# Mutations in a minibinder against the activator of osmoprotectant transporter ProP

The target was the activator of osmoprotectant transporter ProP, from Pseudomonadota.

Target sequence: MIKGWLENHAVFRDCLPLAIGIDKQLLALYPQTERKILRMALRYHTSSMRYLKAMEKATVRHNLDGSAADEVPDSHREHAAEQMRERLRKEAERRKSQRQAEAAAAEERQRAEKLEQLAAKFSRR

Starting binder: SEELSEEELMDAFDEFLEALENGEDTSSLSESAAAVLHFFEENGYYYGDEDDEEDQRDFQEFLELLRRAARQ

Predicted complex (target, then binder):
């Protein structure tokens, strides 16, 4: 679904600010698509860091055909900026946790390698 | 630096959505569900019209499906 939108629609491919009601425009073009599933794909796209960066500086939203729609309110730009800050904060904490897990895994690999080398020595005579 | 690439996450999301669209069992998609759930919990869910009660309900139902599949 999402990959098809990137292929067929410049507003998705170029990650432009999307019109309010873009879901209705998409349903008109893709009438067999279930509305609930289409809305989830839109939420995925609009929650991406690339879309948040576009919304942070956005002035105008775009219809599915690329034409200008409504202006972007200041509150929507502020919301995008807040989400970006929160995402960066959470990413930093996750990297810290991942480094701790990688150190533990490296220790286990060294232990497993040592056992394997010992097993190889006893198997060869 | 990143846990999953944007492409890997998109593939996981499309895989989960395809299973839902086809009425397939999502119990075998626990890794995809966990990745997508993590994405939405980390990044929020900005969709322009927070007052749409039907959309909010649908999103909460979707999150619950992800939580169930991720625990399989």
């Amino acid at each position: 679904m999402i990959k098809g939108w990137l292929e067929n629609h410049a507003v998705f491919r170029d990650c432009l600010p999307l019109a309010i009601g873009i879901d209705k425009q998409l349903l008109a073009l893709y009438p067999q698509t279930e509305r609930k599933i289409l809305r989830m794909a839109l939420r995925y796209h609009t929650s991406s860091m690339r879309y948040l960066k576009a919304m942070e500086k956005a002035t105008v939203r775009h219809n599915l055909d690329g034409s200008a729609a409504d202006e972007v309110p200041d509150s929507h730009r502020e919301h995008a900026a807040e989400q970006m800050r929160e995402r960066l904060r959470k990413e930093a904490e996750r990297r810290k946790s991942q480094r701790q897990a990688e150190a533990a895994a490296a220790e286990e690999r060294q232990r497993a390698e040592k056992l394997e080398q010992l097993a190889a020595k006893f198997s060869r005579r | 630096s990143e846990e999953l690439s944007e492409e890997e996450l998109m593939d996981a999301f499309d895989e989960f959505l395809e299973a839902l669209e086809n009425g397939e069992d999502t119990s075998s998609l626990s890794e995809s569900a966990a990745a997508v759930l993590h994405f939405f919990e980390e990044n929020g869910y900005y969709y322009g019209d927070e007052d749409d009660e039907e959309d909010q309900r649908d999103f909460q139902e979707f999150l619950e499906l992800l939580r169930r599949a991720a625990r399989q």

None of these binders was made or assayed; all structures and binding effects were computed.

1. The first design had leucine in place of Asp58, a residue in the binder's third helix that lay against target Lys36. Swapped into the starting binder, the mutation was not predicted to alter binding. Leucine kept the contact, suggesting that it did not require a negative charge, although binder Asp52 and Glu61 lost salt bridges to target Arg39 and Lys36. The starting binder remained the best design so far.

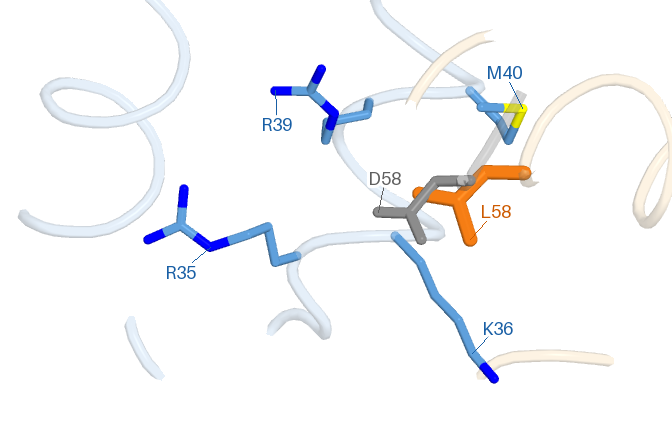
Leucine (orange) in place of Asp58 (gray), with target Arg35, Lys36, Arg39 and Met40 in blue. These views use one predicted model apiece and draw its polar contacts as dashes; the discussion ignores those that don't recur across predictions.

2. Leucine went in place of Glu2, which sat in the binder's N-terminal loop without any lasting target contact. This mutation was expected to leave affinity intact and was not kept. Leucine found no partner either, which probably explained the result, though binder Tyr47 now met target Met55 and His79.

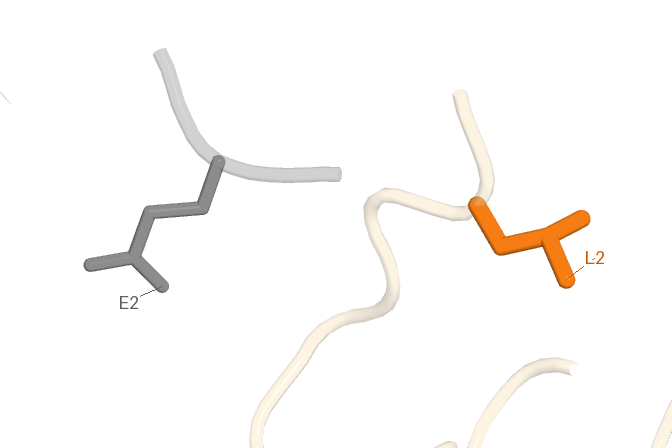
Leucine in place of Glu2, with the old binder overlaid on the new pose and no target residue near enough to draw.

3. This design had serine in place of Phe13 and aspartate in place of Glu54. Phe13, in the first helix, had rested against target Ile2, Met40, Ala41 and Tyr44, while Glu54, in the third, had formed a salt bridge with target Arg35. So edited, the binder was predicted to bind less strongly, and both mutations were dropped. Serine reached only target Tyr44, and aspartate merely grazed target Arg39. Lost hydrophobic packing, the missing salt bridge or both could have been responsible.

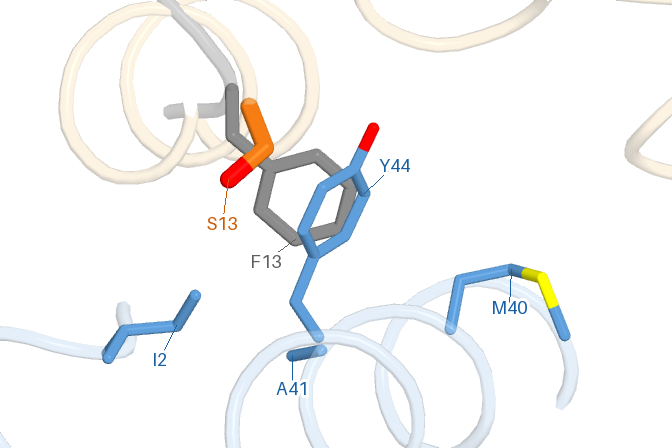
Serine in place of Phe13, with target Ile2, Met40, Ala41 and Tyr44.

4. Proline went in place of Gly44, in the loop after the second helix, whose backbone had hydrogen-bonded to target Ser47. The computed verdict was an improved binder, which became the best design so far. Proline only brushed target Gln83 and Lys90, and binder Glu3 lost its salt bridge to target Arg94, so the contacts did not explain the gain. The proline ring may have stiffened the loop in a useful shape.

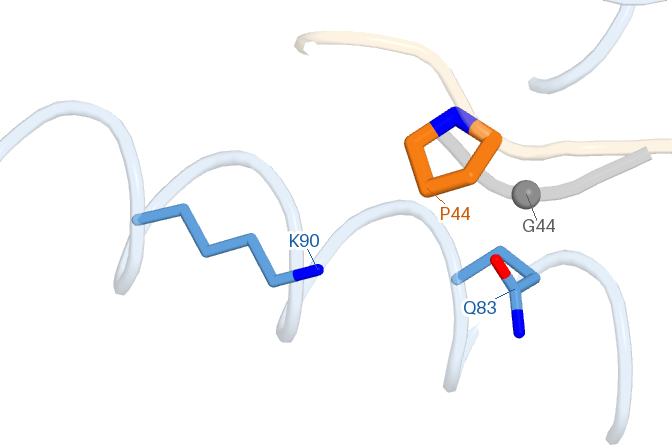
Proline in place of Gly44, with target Gln83 and Lys90.

5. Isoleucine went in place of Leu20, a first-helix residue in faint contact with target Ile37. Introduced into the best design so far, it did not alter predicted binding and was set aside. Isoleucine packed more fully against that residue, but trading one aliphatic side chain for another apparently added little.

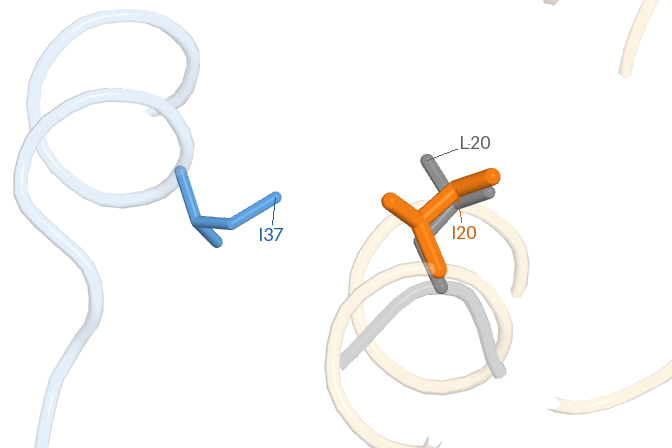
Isoleucine in place of Leu20, with target Ile37.

6. This design had proline in place of Tyr47, a loop residue that skimmed target Thr46, Tyr51 and Arg61. The mutation was expected to leave affinity unchanged and was not retained. Proline settled against target Thr46, and the loosely engaged aromatic ring had probably contributed little.

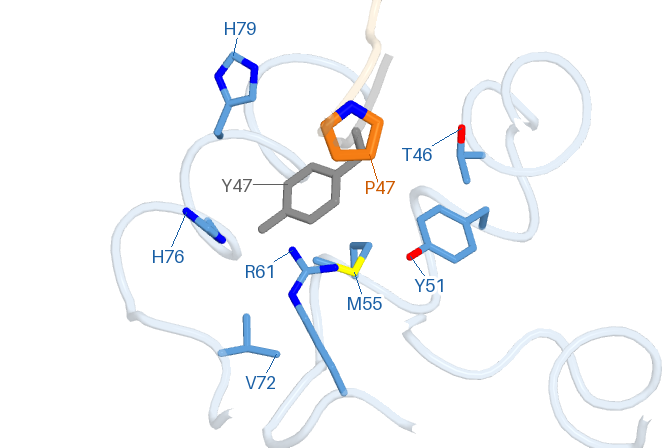
Proline in place of Tyr47, with target residues including Thr46, Tyr51 and Arg61.

7. The second helix received leucine in place of Phe39 and tryptophan in place of Glu42. Phe39 had lain against target Tyr44 and Ser47, and Glu42 had paired with target Arg94. With these mutations the binder was predicted to bind less strongly, and neither was kept. Leucine held only target Tyr44; tryptophan leaned on target Arg87 and Lys90 but could not form the salt bridge. Binder Asn43 also lost a hydrogen bond to target Arg87. Any of these losses might have mattered.

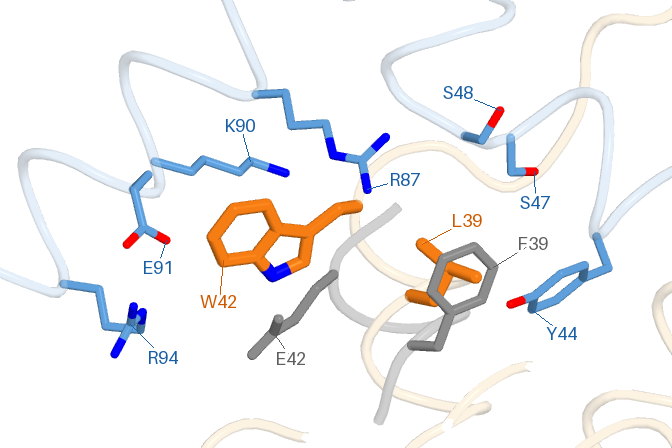
Leucine in place of Phe39 and tryptophan in place of Glu42, with target residues including Tyr44, Ser47, Arg87, Lys90 and Arg94.

8. Glutamine went in place of Met10, in the first helix, which had touched target Ile2, Lys3 and Leu6. The prediction was an equivalent binder, so methionine stayed. Glutamine instead packed against target Tyr44, with a backbone hydrogen bond to it. Binder Glu42 gained a salt bridge to target Lys90 while binder Asp11 and Asp52 lost theirs, so the changes may have cancelled out.

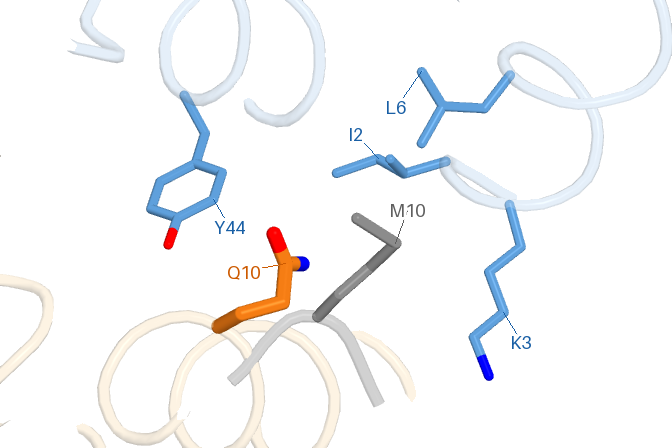
Glutamine in place of Met10, with target Ile2, Lys3, Leu6 and Tyr44.

9. The second helix received leucine in place of both Phe40, which had pressed against target Arg43 and Tyr44, and Glu42, the partner of target Arg94. The pair was expected to lower affinity and was discarded. Leu40 made no stable contact, and Leu42 rested on target Lys90 without a salt bridge. Leucine probably lacked the aromatic ring's reach at position 40, but that could not be separated from the lost charge.

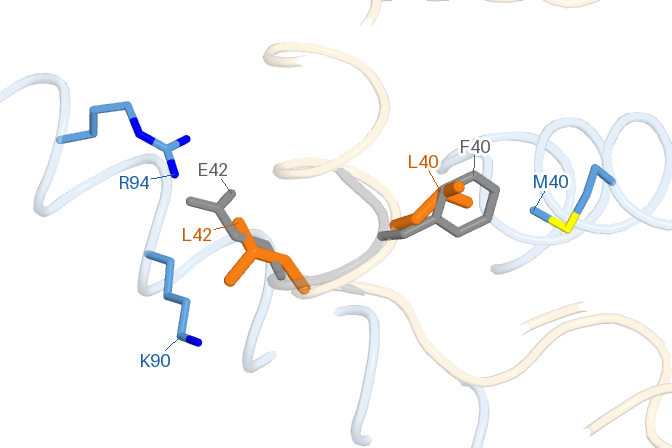
Leucine in place of Phe40 and Glu42, with target Met40, Lys90 and Arg94 and the old binder overlaid on the new pose.

10. The third helix received leucine in place of Phe59 and arginine in place of Phe62. Both rings had covered target Met40, and Phe59 also met target Arg43. Swapped into the best design so far, the mutations severely impaired predicted binding and were rejected. No reliable bound structure emerged, so new contacts could not be assigned. Shrinking one hydrophobic side chain and charging the other may have disrupted the interface or the binder's own fold.

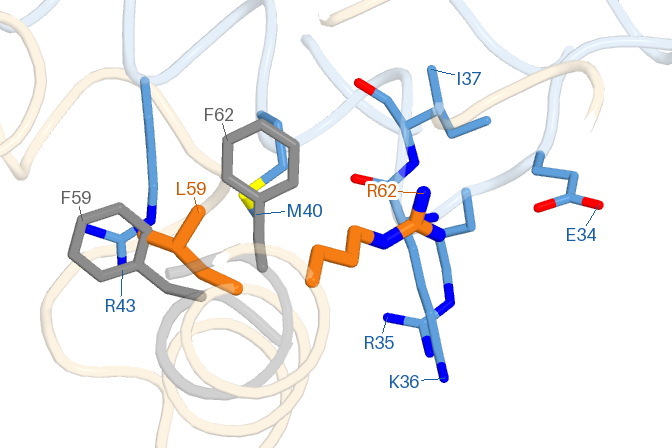
Leucine in place of Phe59 and arginine in place of Phe62, overlaid on the earlier design's pose, with target residues including Met40 and Arg43.

11. Glutamate went in place of Gly48, a loop residue that scarcely reached target Ile20. This mutation was expected to raise affinity and was carried forward. Glutamate formed a salt bridge with target Arg61 and lay against target His76, while binder Asp49 came against target Ile20. Supplying an acid to this basic site apparently outweighed the loss of salt bridges from binder Asp52 and Glu54 to target Arg39 and Arg35.

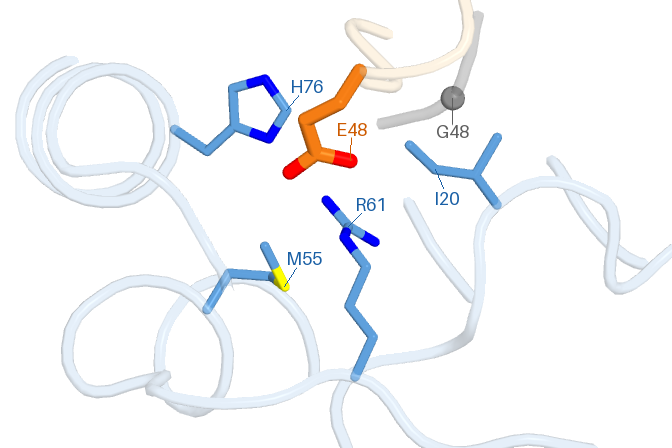
Glutamate in place of Gly48, with target Ile20, Met55, Arg61 and His76.

12. This design had arginine in place of Met10 and proline in place of Tyr47. Met10 had touched target Ile2, Lys3 and Leu6, with a backbone hydrogen bond to target Tyr44. Tyr47 had met target Thr46 and hydrogen-bonded to the backbone of target Ala19. So edited, the binder was predicted to bind more strongly, and both mutations were kept. Arginine still packed against target Ile2 and Leu6, and proline grazed target His79. Binder Tyr46 gained backbone hydrogen bonds to target His79 and Gln83, and binder Glu48 also reached that histidine. A better-seated loop may have helped, but the proline alone had been neutral in an earlier background, so neither mutation could take the credit.

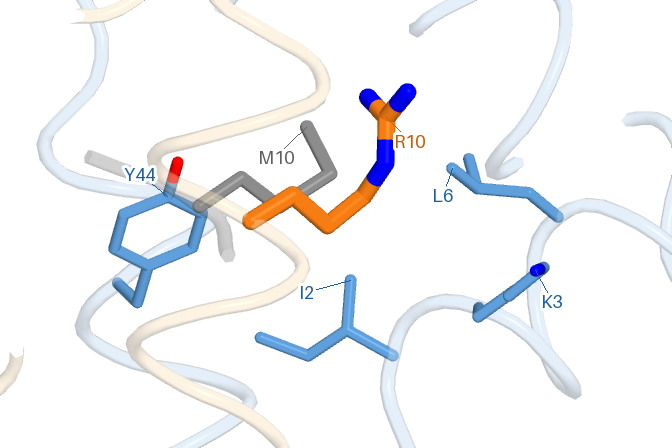
Arginine in place of Met10, with target Ile2, Lys3, Leu6 and Tyr44.

13. Valine went in place of Phe13, whose ring still contacted target Ile2, Met40, Ala41 and Tyr44. The computed verdict was an improved binder, now the best design so far. Valine retained target Ile2 and Tyr44. Further along the helix, binder Leu17 reached target Met40, binder Leu20 met target Ile37, and binder Glu21 hydrogen-bonded to the backbone of target Glu34. A smaller side chain may have let the helix settle closer while, unlike serine, keeping the site hydrophobic.

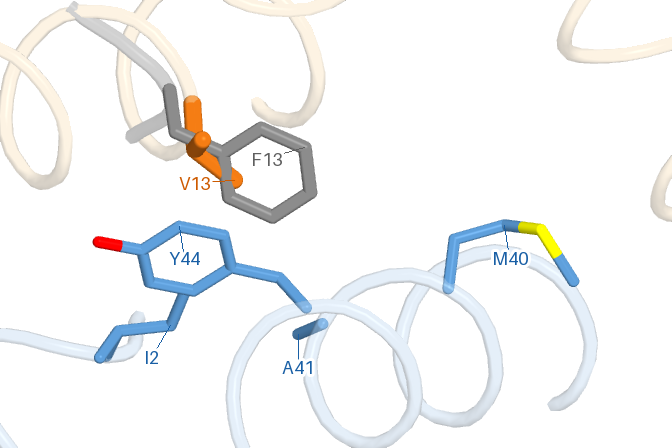
Valine in place of Phe13, with target Ile2, Met40, Ala41 and Tyr44.

14. Glutamine went in place of Glu21, in the first helix, which lay against target Thr33 and Ile37 and bonded to the backbone of target Glu34. In the best design so far, this did not alter predicted binding, and glutamate stayed. Glutamine preserved those contacts, suggesting that they needed no charge, although binder Tyr45 slipped off target Thr46.

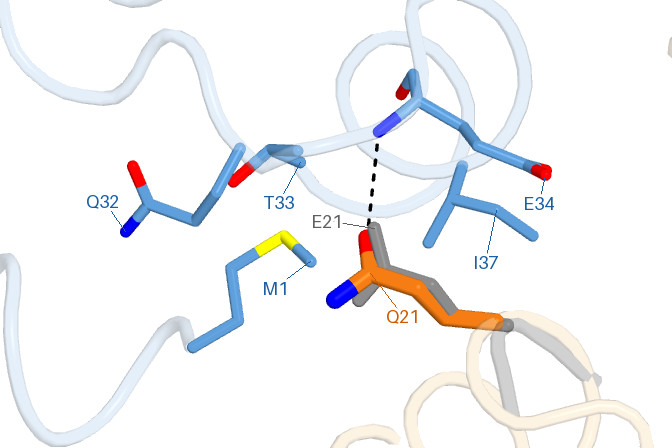
Glutamine in place of Glu21, with target Met1, Gln32, Thr33, Glu34 and Ile37.

15. This design had isoleucine in place of Glu21 and glycine in place of Phe39. Glu21 had engaged target Thr33, Glu34 and Ile37, and Phe39 had covered target Tyr44, Ser47 and Ser48. The pair was expected to lower affinity sharply and was dropped. Isoleucine kept only target Ile37, and glycine made no lasting contact. Binder Tyr45 lost target Thr46 and Ser47, and binder Tyr46 lost its bond to target His79. Removing the ring plausibly unsettled the second helix and adjoining loop, though the hydrogen bond lost at position 21 may also have counted.

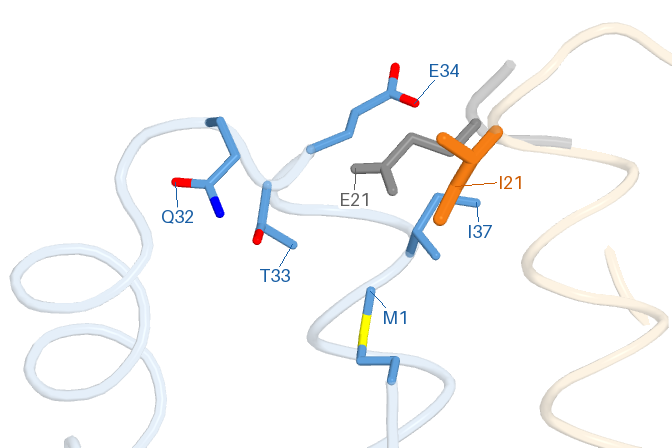
Isoleucine in place of Glu21, with target Met1, Gln32, Thr33, Glu34 and Ile37.

16. Glutamate went in place of Asn43, a loop residue that lay against target Arg87 and held it through side-chain and backbone hydrogen bonds. With this mutation the binder was predicted to bind less strongly, so asparagine stayed. Glutamate formed a salt bridge with that arginine, but the hydrogen bonds disappeared, as did one from the backbone of binder Pro44. Binder Tyr45 also left target Thr46 and Ser47. The loop's hydrogen-bond geometry seemed to matter more than new charge pairs here or elsewhere.

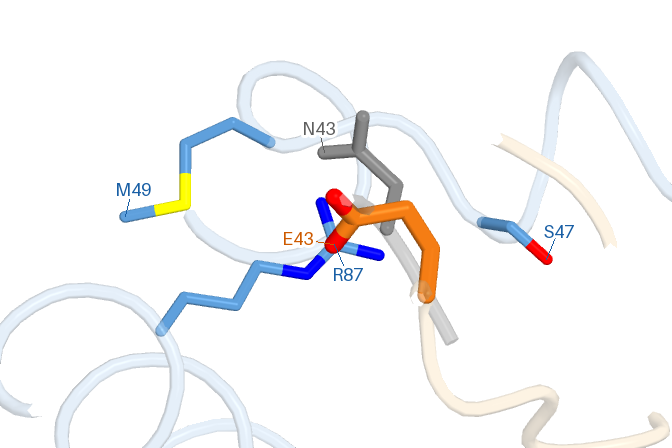
Glutamate in place of Asn43, with target Ser47, Met49 and Arg87.

17. Threonine went in place of Asp55, in the third helix, which formed salt bridges with target Arg39 and Arg43. The prediction was an equivalent binder, and the mutation was not adopted. Threonine hardly reached either arginine, and binder Asp52 also lost its bridge to target Arg39. These charge pairs evidently added little, perhaps because water competed for them.

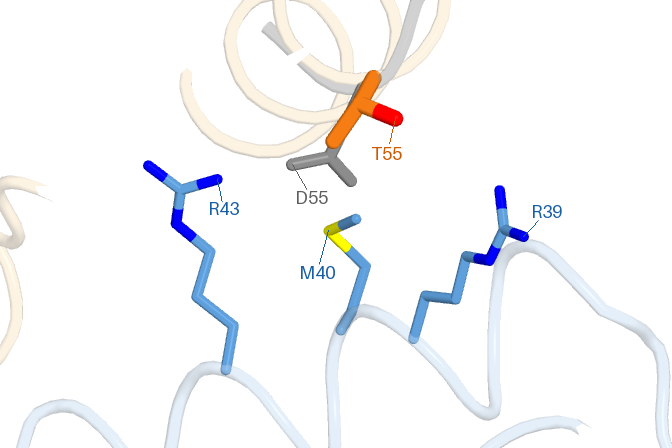
Threonine in place of Asp55, with target Arg39, Met40 and Arg43.

The best design overall was design 13, predicted to bind far better than the starting binder. It carried arginine in place of Met10, valine in place of Phe13, proline in place of both Gly44 and Tyr47, and glutamate in place of Gly48.

Final binder: SEELSEEELRDAVDEFLEALENGEDTSSLSESAAAVLHFFEENPYYPEDEDDEEDQRDFQEFLELLRRAARQ

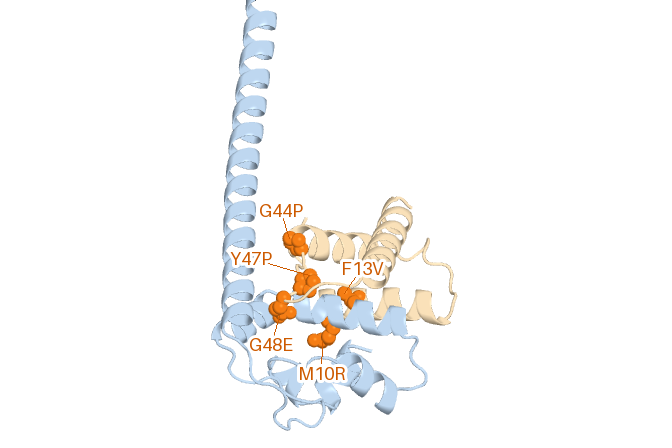
The final complex, with the target pale blue, the binder pale orange and the side chains that differ from the start as orange spheres.

The predictions favored hydrophobic cover for target Ile2, Ile37, Met40, Ala41 and Tyr44. On the binder's first helix this came from aliphatic Leu9, Val13, Leu17 and Leu20, with valine preferred to phenylalanine at position 13. On the other helices it came from aromatic Phe39, Phe40, Phe59 and Phe62. Every design that replaced one of these rings had weaker predicted binding, although each carried two mutations.

In the binder's loop, the predictions favored asparagine at 43 for hydrogen bonds to target Arg87, proline at 44, and glutamate at 48 facing target Arg61. Proline at 47 was favored in combination with arginine at 10.

They argued against glutamate at binder position 43 and, less certainly because the mutations were paired, against serine at 13 or a hydrophobic replacement for Glu42 opposite target Arg94. The single mutations tried at binder positions 2, 20, 21, 55 and 58 were tolerated but brought no predicted gain.